# Designing a nanobody against a lipocalin-like protein

The target was a lipocalin-like domain-containing protein from unclassified Flavobacteriales.

Target sequence (possibly a single domain of the protein): MKKLLYLFLAVSFIFTACKKEQGCTDAIATNYNADAEEDDGSCAFSITGGSWITQSIEQSGNMTVSMMGIPIIDSVINYTETNADSLDPYKLTFEDDNTYTEHDQLNTEVESGTWSISGDVLTVNTPDTTLSLTLNTLNKDNLSMTINIIESGTEDGITFDINIDQKVNANRQW

Starting nanobody, numbered sequentially rather than by an antibody scheme: QVQLVESGGGLVQAEGSLRLSCLVSGDTFFFSKFGWYRQAPGKQREFVARISYKGTTVYADSVRGRFTISKDNSKKTLYLQMGSLQPEDTAVYYCRLSFFGGYWGQGTQVTVSS

The two are predicted to dock like this:
Amino acid sequence: MKKLLYLFLAVSFIFTACKKEQGCTDAIATNYNADAEEDDGSCAFSITGGSWITQSIEQSGNMTVSMMGIPIIDSVINYTETNADSLDPYKLTFEDDNTYTEHDQLNTEVESGTWSISGDVLTVNTPDTTLSLTLNTLNKDNLSMTINIIESGTEDGITFDINIDQKVNANRQW
Amino acid sequence: QVQLVESGGGLVQAEGSLRLSCLVSGDTFFFSKFGWYRQAPGKQREFVARISYKGTTVYADSVRGRFTISKDNSKKTLYLQMGSLQPEDTAVYYCRLSFFGGYWGQGTQVTVSS
């Protein structure tokens, strides 16, 4: 009787010790669970909070420029910019009121507008354009986003065609 | 290797006009967004005007209606036509190129006397 009771209590304590509440333990995550005892890797983070400092910009694709139908540029692009002085965009700030700003390396505001996210698509509206970017990574410290830039046109006898994938990789600065 | 060279600054009387130029080296001119910025003594550098590679323009409120940004693709040159100049327009004016990176010229001084 006493030996069976000790075995039952020991088994009960083992099962109780193995059942820790799982969830997001990071208080700055959007899905923070204050009751979670173990992090289960589910933490999600807003694009807002701090600023994003670009670390690299990957560019690949094609561009052509023609004058009166004669090609003057016909280039395959495969280039990654990592020089901090040349990065553009450089510092990106997204606010909870859906405003957006960019600052350059001298902290000059070089762009402003509004933003929204639907699924994995970030939409940025500026005075001169609307951009749709695919969010590849958005976590506590890392943002990666891709835009396909497809443009063509003719101005002053110059015809241009571009089809460029641009991937921005940035780190959060709180 | 992109180089931006501003010119056309100088001393002008109030209500006068001035045209700034920015000569751009390299093949990136045709794909680039261009802007003019200015820095007055003791102030931060501020936006003046920009033009997209498609020709869409945006102006700071303080210069709208007085300044005109334009470009000449055949000359690889960016322009800022400044009219109705006032003493508060006194600054060093910088051209900026952006698309495959952000690049600045060295600046040109504009001084507007009363």
């Amino acid at each position: 009787m006493k030996k069976l009771l000790y075995l039952f209590l020991a088994v009960s304590f083992i099962f109780t010790a193995c059942k820790k509440e799982q969830g997001c333990t990071d208080a700055i995550a959007t899905n923070y669970n204050a009751d979670a005892e173990e992090d289960d890797g589910s933490c999600a983070f807003s694009i807002t909070g701090g600023s994003w400092i670009t670390q690299s910009i990957e560019q690949s694709g094609n561009m052509t420029v023609s004058m009166m139908g004669i090609p003057i540029i016909d280039s395959v692009i495969n280039y990654t910019e990592t020089n901090a002085d040349s990065l553009d965009p450089y510092k990106l700030t997204f606010e909870d009121d859906n405003t957006y700003t960019e600052h350059d390396q001298l902290n000059t505001e070089v762009e402003s507008g509004t933003w929204s996210i639907s699924g994995d698509v970030l939409t940025v509206n500026t005075p001169d354009t609307t951009l749709s970017l695919t969010l590849n990574t958005l976590n506590k410290d890392n943002l990666s986003m891709t835009i396909n830039i497809i443009e063509s046109g003719t101005e002053d006898g110059i015809t241009f065609d571009i089809n460029i994938d641009q991937k921005v990789n940035a780190n959060r600065q709180w | 290797q992109v180089q931006l060279v501003e010119s056309g600054g100088g001393l002008v009387q109030a209500e006068g006009s001035l045209r700034l130029s920015c000569l751009v080296s390299g093949d990136t001119f045709f794909f680039s967004k261009f802007g003019w910025y200015r820095q007055a003594p003791g102030k931060q550098r501020e936006f003046v005007a920009r033009i997209s590679y498609k020709g869409t323009t945006v102006y700071a409120d303080s210069v709208r209606g007085r300044f005109t940004i334009s470009k000449d693709n055949s000359k690889k040159t960016l322009y800022l036509q400044m009219g109705s100049l006032q003493p508060e327009d006194t600054a060093v004016y910088y051209c900026r190129l952006s698309f495959f990176g952000g690049y600045w010229g060295q600046g040109t001084q504009v001084t507007v006397s009363s």

All structures were computer models of target and binder together, and all binding outcomes were predicted from them, not measured.

## CDR2 beside target D128

The substitution S52N greatly improved predicted binding and was carried forward. In CDR2, both the old serine and the new asparagine only grazed target D128. Elsewhere, binder W104 settled against target D104, while binder F100 lost contact with target I164. These small differences did not explain so large a gain.

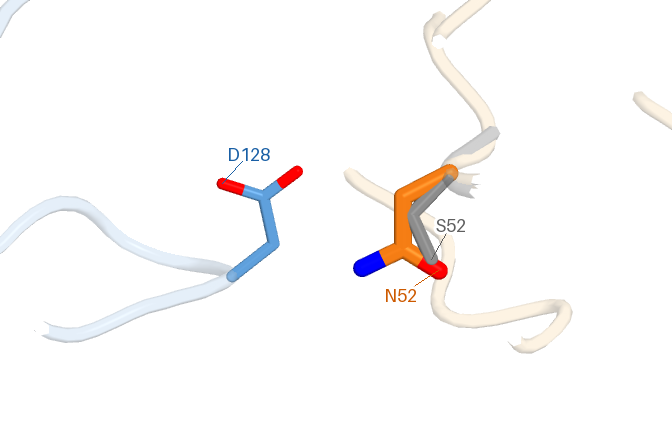
S52N beside target D128, with the old side chain in gray, the new one in orange and the target in blue. Here and below, any dashes link polar atoms that lie close in one sampled model; the discussion ignores those that don't recur across predictions.

## CDR3 and CDR2 against polar and acidic patches

G101K, in CDR3, underperformed the S52N design in silico. Glycine had only brushed target S86 and D88, whereas lysine lay against target Y79, E81 and S86 and formed a salt bridge with E81. However, binder G102 lost its backbone hydrogen bond with target S86, and binder F100 traded target M63 for I164. The new charge pair apparently did not repay the cost of replacing a flexible glycine.

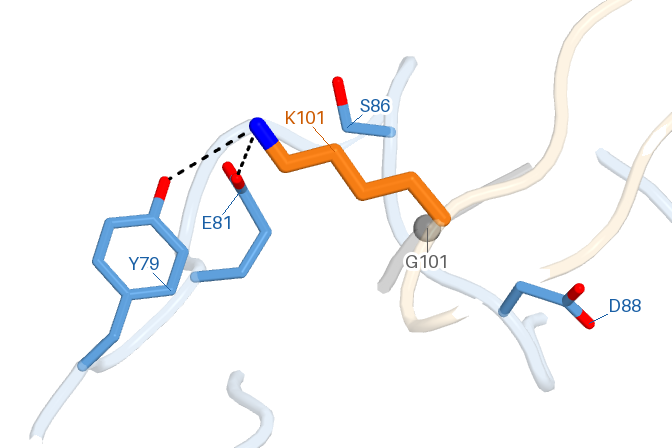
G101K with target Y79, E81, S86 and D88.

Y53S+F99W+G101K was disfavored by the calculation. In CDR2, serine gave up the tyrosine's hydrogen bond to target E151 and its packing against E151 and F160. In CDR3, tryptophan rested on target I162, where phenylalanine had made only light contact, and lysine again paired with target E81. G101K may have contributed, having been unfavorable alone, but the three effects could not be separated.

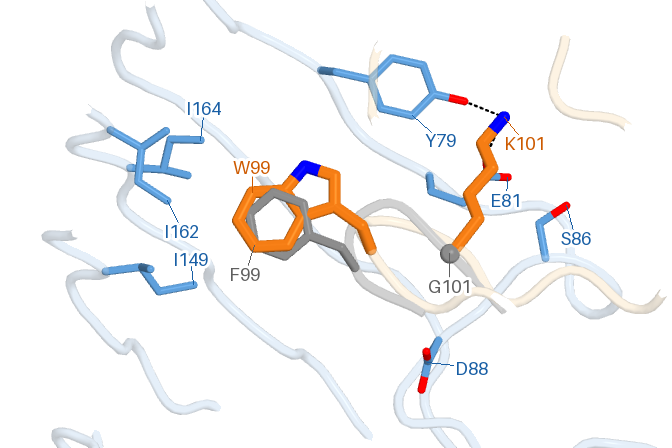
G101K and F99W with target Y79, E81, S86, D88, I149, I162 and I164.

With Y103G, predicted binding was reduced. This CDR3 tyrosine had leaned on target S86, and glycine kept no lasting contact. Binder Y53 also came away from target F160, and binder F100 from target M63. The ring may therefore have helped to position the binder as well as covering a little of the target.

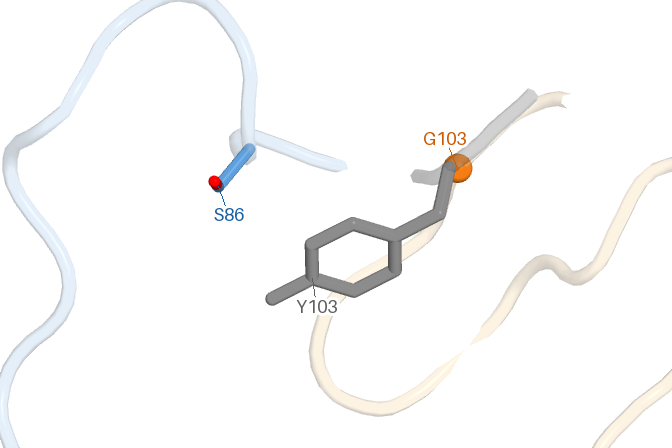
Y103G beside target S86.

The calculation disfavored Y53K. The tyrosine's hydrogen bond to target E151 became a salt bridge, and the lysine chain touched target F160 and I162. Yet neighboring binder K54 lost its own bridge to E151, and the backbone bond between binder G102 and target S86 disappeared. The lysine seemed to take over an acidic partner that was already in use.

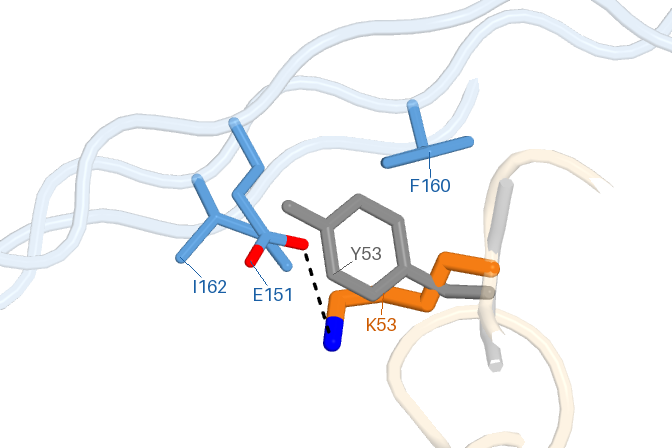
Y53K with target E151, F160 and I162.

V58A+Y103L underperformed by a wide margin in silico, leaving S52N as the best design so far. In CDR2, valine had covered target P127 and D128, while alanine scarcely reached P127. In CDR3, leucine lost the tyrosine's contact with target S86. Both substitutions removed packing without replacing it, and either could have been costly.

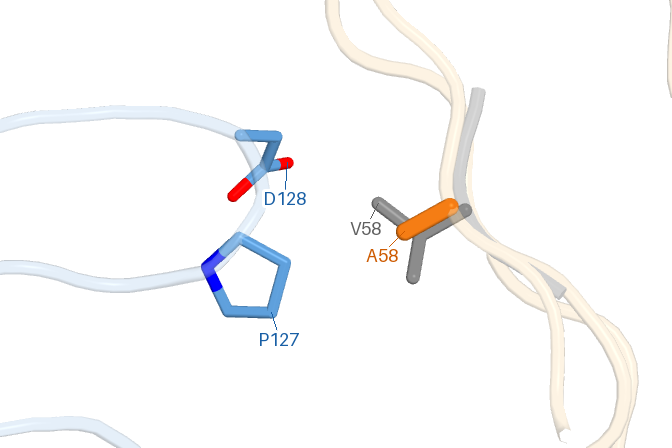
V58A with target P127 and D128.

Y53S+G55R improved predicted binding, and both substitutions were kept. Serine preserved a hydrogen bond to target E151 without the tyrosine's packing. Arginine formed a salt bridge with target E155 from a CDR2 position that had made no stable contact. Binder K54 lost its bridge to E151, but binder F99 gained packing against target I149 and I162 and a backbone hydrogen bond to target D88. Reaching a fresh carboxylate was a plausible benefit, although G55R was never tested alone.

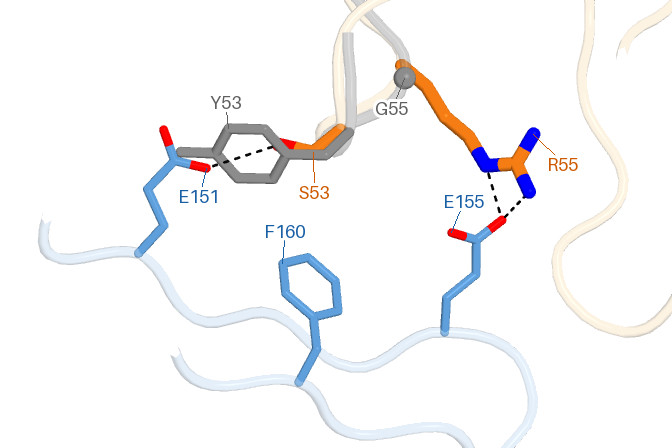
Y53S+G55R with target E151, E155 and F160.

## The aromatic residues of CDR1 and CDR3

F30W+F31L+T56L reduced predicted binding relative to the best design so far, now S52N+Y53S+G55R. In CDR1, tryptophan met the same target residues as binder F30, namely V65 and I158. Leucine at 31 kept target M63, F160 and I162 but lost V65, and leucine at 56 in CDR2 drew back from target D128. Binder F99 also lost its backbone bond to target D88. These losses may have outweighed a new salt bridge between binder R55 and target D156.

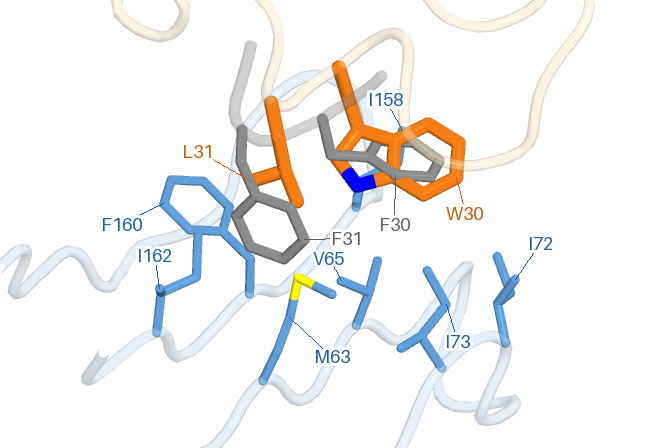
F31L and F30W with target M63, V65, I72, I73, I158, F160 and I162.

F99I+F100Y was strongly disfavored by the calculation. Isoleucine made only glancing contacts, losing the phenylalanine's packing against target I149 and I162 and its backbone bond to target D88. Tyrosine at 100 retained target Q59 and M63 and added I164, while binder W104 left target T108. The contacts pointed toward position 99, where a short branched side chain probably filled the space poorly, but a cost from the tyrosine could not be excluded.

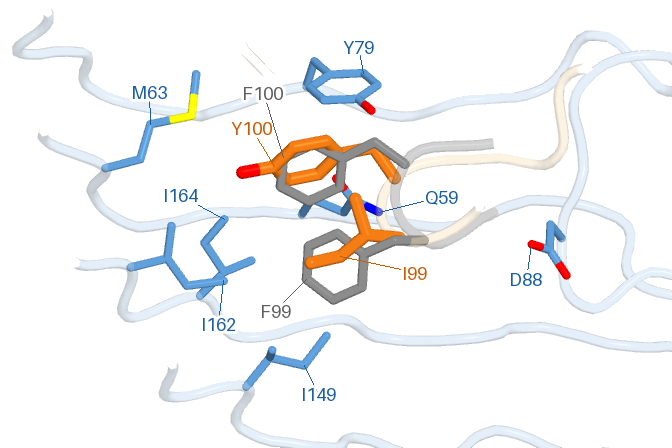
F99I+F100Y with target Q59, M63, Y79, D88, I149, I162 and I164.

F30Y+G101K left predicted binding essentially unchanged and was not adopted. Tyrosine kept target V65 and I158 and added F160, and lysine again bridged to target E81. Binder S98 gained a hydrogen bond to target D88, but binder F99 and G102 lost their backbone bonds to target D88 and S86, respectively. Gains and losses may have roughly cancelled.

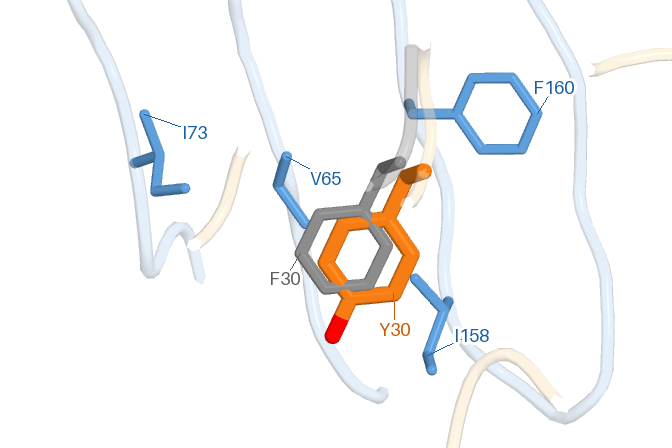
F30Y with target V65, I73, I158 and F160.

Predicted binding fell sharply with F31H+K54Q+G101N. Histidine lost target V65 and placed a more polar ring against target M63, F160 and I162, probably a poor match for that nonpolar surface. Binder position 54 made little contact as either lysine or glutamine. Asparagine at 101 rested on target S86, while the backbone bonds from binder F99 and G102 were lost again. No single substitution could be blamed.

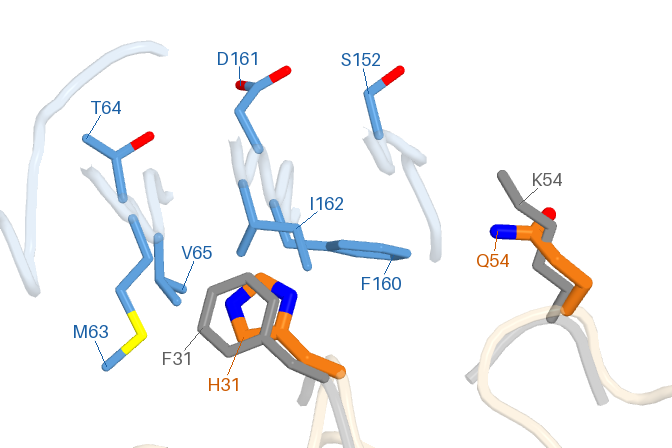
F31H and K54Q with target M63, T64, V65, S152, F160, D161 and I162.

F30Y+T56I+F99W outperformed the best design so far in silico, and all three substitutions were carried forward. Tyrosine kept the contacts with target V65 and I158, and isoleucine, branched near the backbone like threonine, stayed against target D128. Tryptophan retained target I149 and the backbone bond to D88, and reached L131 in place of I162. Salt bridges also appeared between binder K33 and target D128 and between binder R55 and target D156.

The larger ring may have fitted the nonpolar surface better here. However, F99W had also been part of an unfavorable combination with G101K, so the credit belonged to the three substitutions together.

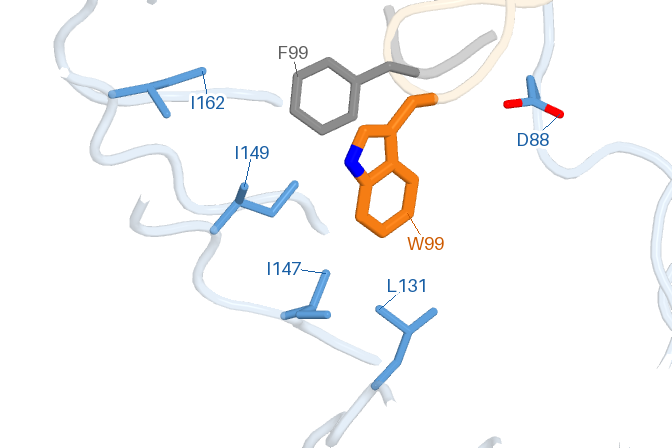
F99W with target D88, L131, I147, I149 and I162.

## CDR3 at target D88 and D104

R96Y+Y103W greatly reduced predicted binding. Arginine had formed salt bridges with target D88 and D104, whereas the uncharged tyrosine kept only the packing against target V110. Tryptophan at 103 lost contact with target S86, as glycine and leucine had before it. Binder W99 also lost its hold on target D88 and L131. Removing a positive charge between two acids was a likely cause, though it was not isolated here.

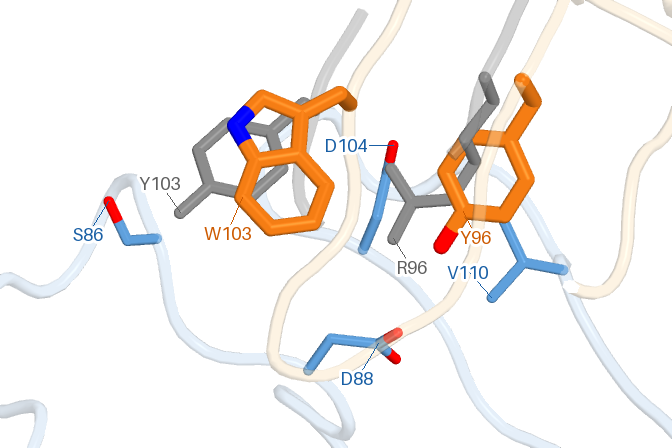
R96Y+Y103W with target S86, D88, D104 and V110.

R96K underperformed in silico. Lysine preserved the salt bridge with target D88 and the contact with V110, but not the bridge with D104, and no other contact changed. This clean comparison suggested that positive charge alone was insufficient: arginine's longer side chain and broad guanidinium group could serve both carboxylates at once.

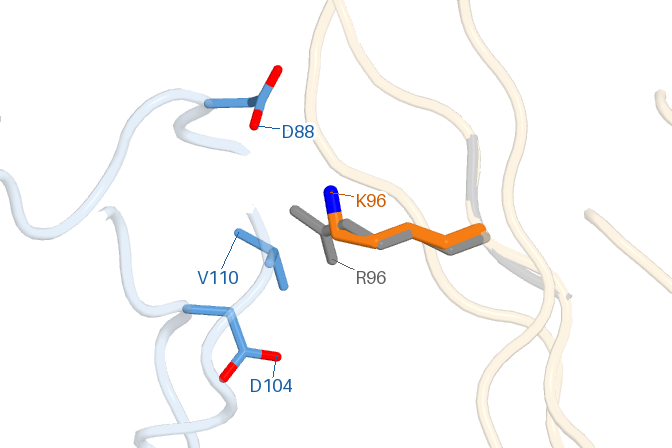
R96K with target D88, D104 and V110.

## The loops around target D128 and S86

The calculation strongly disfavored D27Y+N52F+F100M. The binder adopted a different pose. Its N52 had by now been hydrogen-bonding to the backbone of target D128, which a phenylalanine side chain could not do, and the new ring lay instead on target I147, I149 and Q166. Binder position 27 in CDR1 moved from target I73 to M63, and position 100 from target I162 to Y79 and E81. With the whole interface rearranged, these contacts said little about each substitution separately.

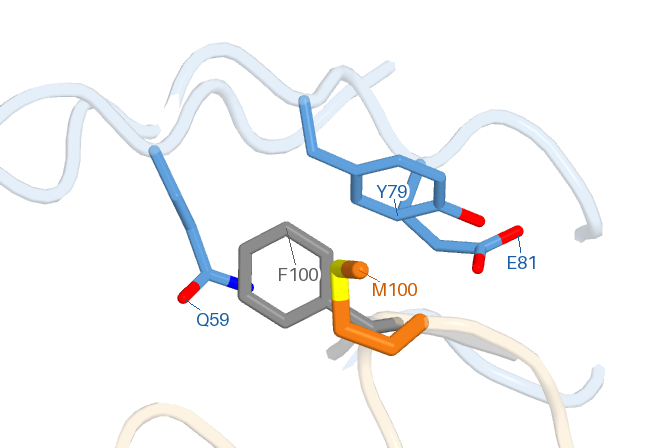
F100M with target Q59, Y79 and E81, with the old binder laid onto the new pose.

I56R+R96Y fell far below the best design so far in silico. Arginine at 56 replaced packing against target D128 with a salt bridge, while tyrosine at 96 offered a hydrogen bond to target D88 in place of the bridges to D88 and D104. The pose shifted, binder K33 lost its bridges to target E111 and D128, and binder Y37 lost a hydrogen bond to the backbone of target V110. Both variants containing R96Y thus fared very poorly, consistent with a need for arginine there.

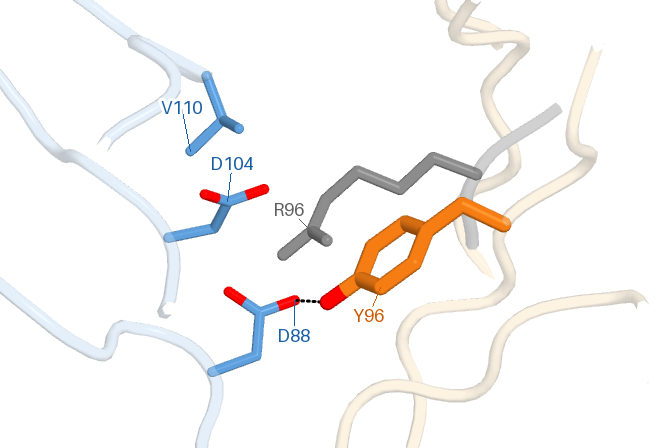
R96Y with target D88, D104 and V110.

K33R made no appreciable difference to predicted binding, and the lysine was retained. Either side chain at this CDR1 position bridged target E111 and D128, suggesting that charge mattered more than shape. Binder R55 lost its bridge to target D156, and binder W99 its packing against target L131 and I149, without an evident net penalty.

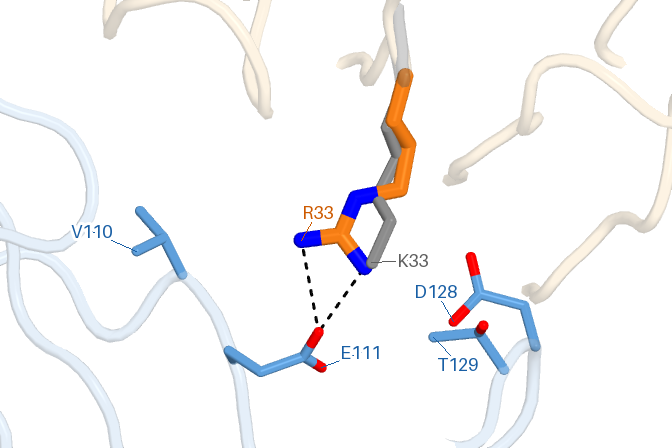
K33R with target V110, E111, D128 and T129.

N52I+G102A was disfavored by the calculation. Isoleucine gave up the asparagine's hydrogen bond to the backbone of target D128 and met target I149 instead. Alanine in CDR3 touched target D85 and S86 and still made a backbone hydrogen bond to S86. The pose shifted, taking binder Y30 off target I158 and binder F31 off target V65 and F160. Both hydrophobic replacements of N52 thus coincided with a displaced binder, although neither was tested alone.

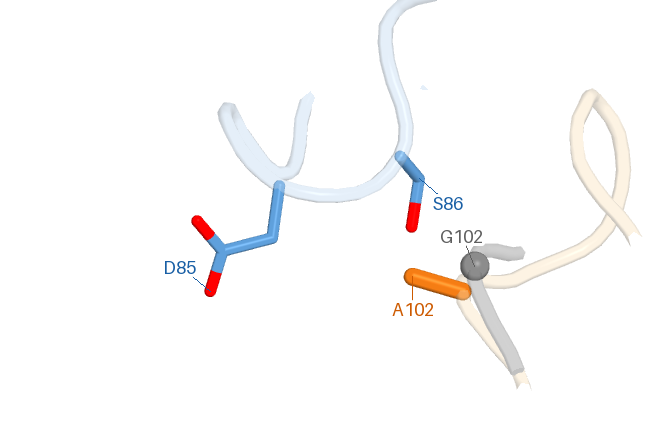
G102A with target D85 and S86, with the old binder laid onto the new pose.

## The whole interface

The best design overall carried F30Y+S52N+Y53S+G55R+T56I+F99W. It far outperformed the starting nanobody in silico, and its interface was predicted with confidence.

Final sequence: QVQLVESGGGLVQAEGSLRLSCLVSGDTFYFSKFGWYRQAPGKQREFVARINSKRITVYADSVRGRFTISKDNSKKTLYLQMGSLQPEDTAVYYCRLSWFGGYWGQGTQVTVSS

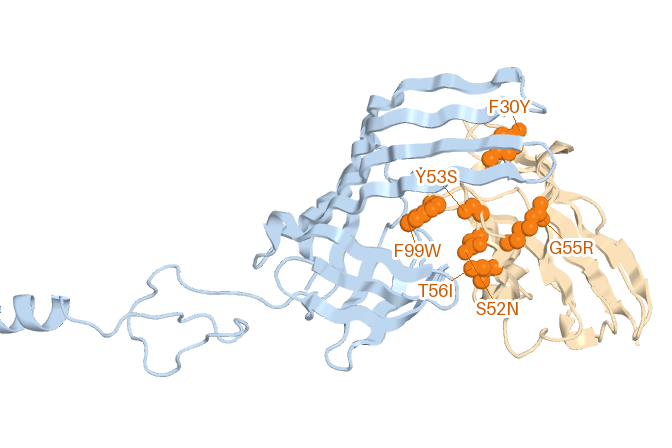
The final complex, with the target in pale blue, the binder in pale orange and the side chains that differ from the start as orange spheres.

The predictions favored a binder that met this target's acidic residues with well-placed positive charges. Binder R96 spanned target D88 and D104, and lysine was an inferior replacement. Binder K33 and R50 engaged target E111 and D128, with arginine serving about equally well at 33. Binder R55 reached target E155 and D156.

On the nonpolar surface, the favored design used aromatic rings: binder Y30 on target V65 and I158, binder F31 on target M63, V65, F160 and I162, binder W99 on target L131 and I149, and binder F100 on target I162. Among polar residues, asparagine at binder position 52 had the clearest support, ending with a hydrogen bond to the backbone of target D128, while binder S53 bonded to target E151. Binder I56 and V58 supplied branched side chains around target D128, and binder G102 and Y103 held target S86. The binder's framework residues Y37, R45 and W104 also made contact but were never varied.

The calculations argued most directly against lysine at binder positions 53, 96 and 101, and against removing the ring at 103. Combined variants also cautioned against tyrosine at 96, hydrophobic residues at 52, and smaller side chains at 31, 58 and 99. A new salt bridge alone did not guarantee better predicted binding, especially where it took a neighbor's partner or came with the loss of existing packing and backbone hydrogen bonds.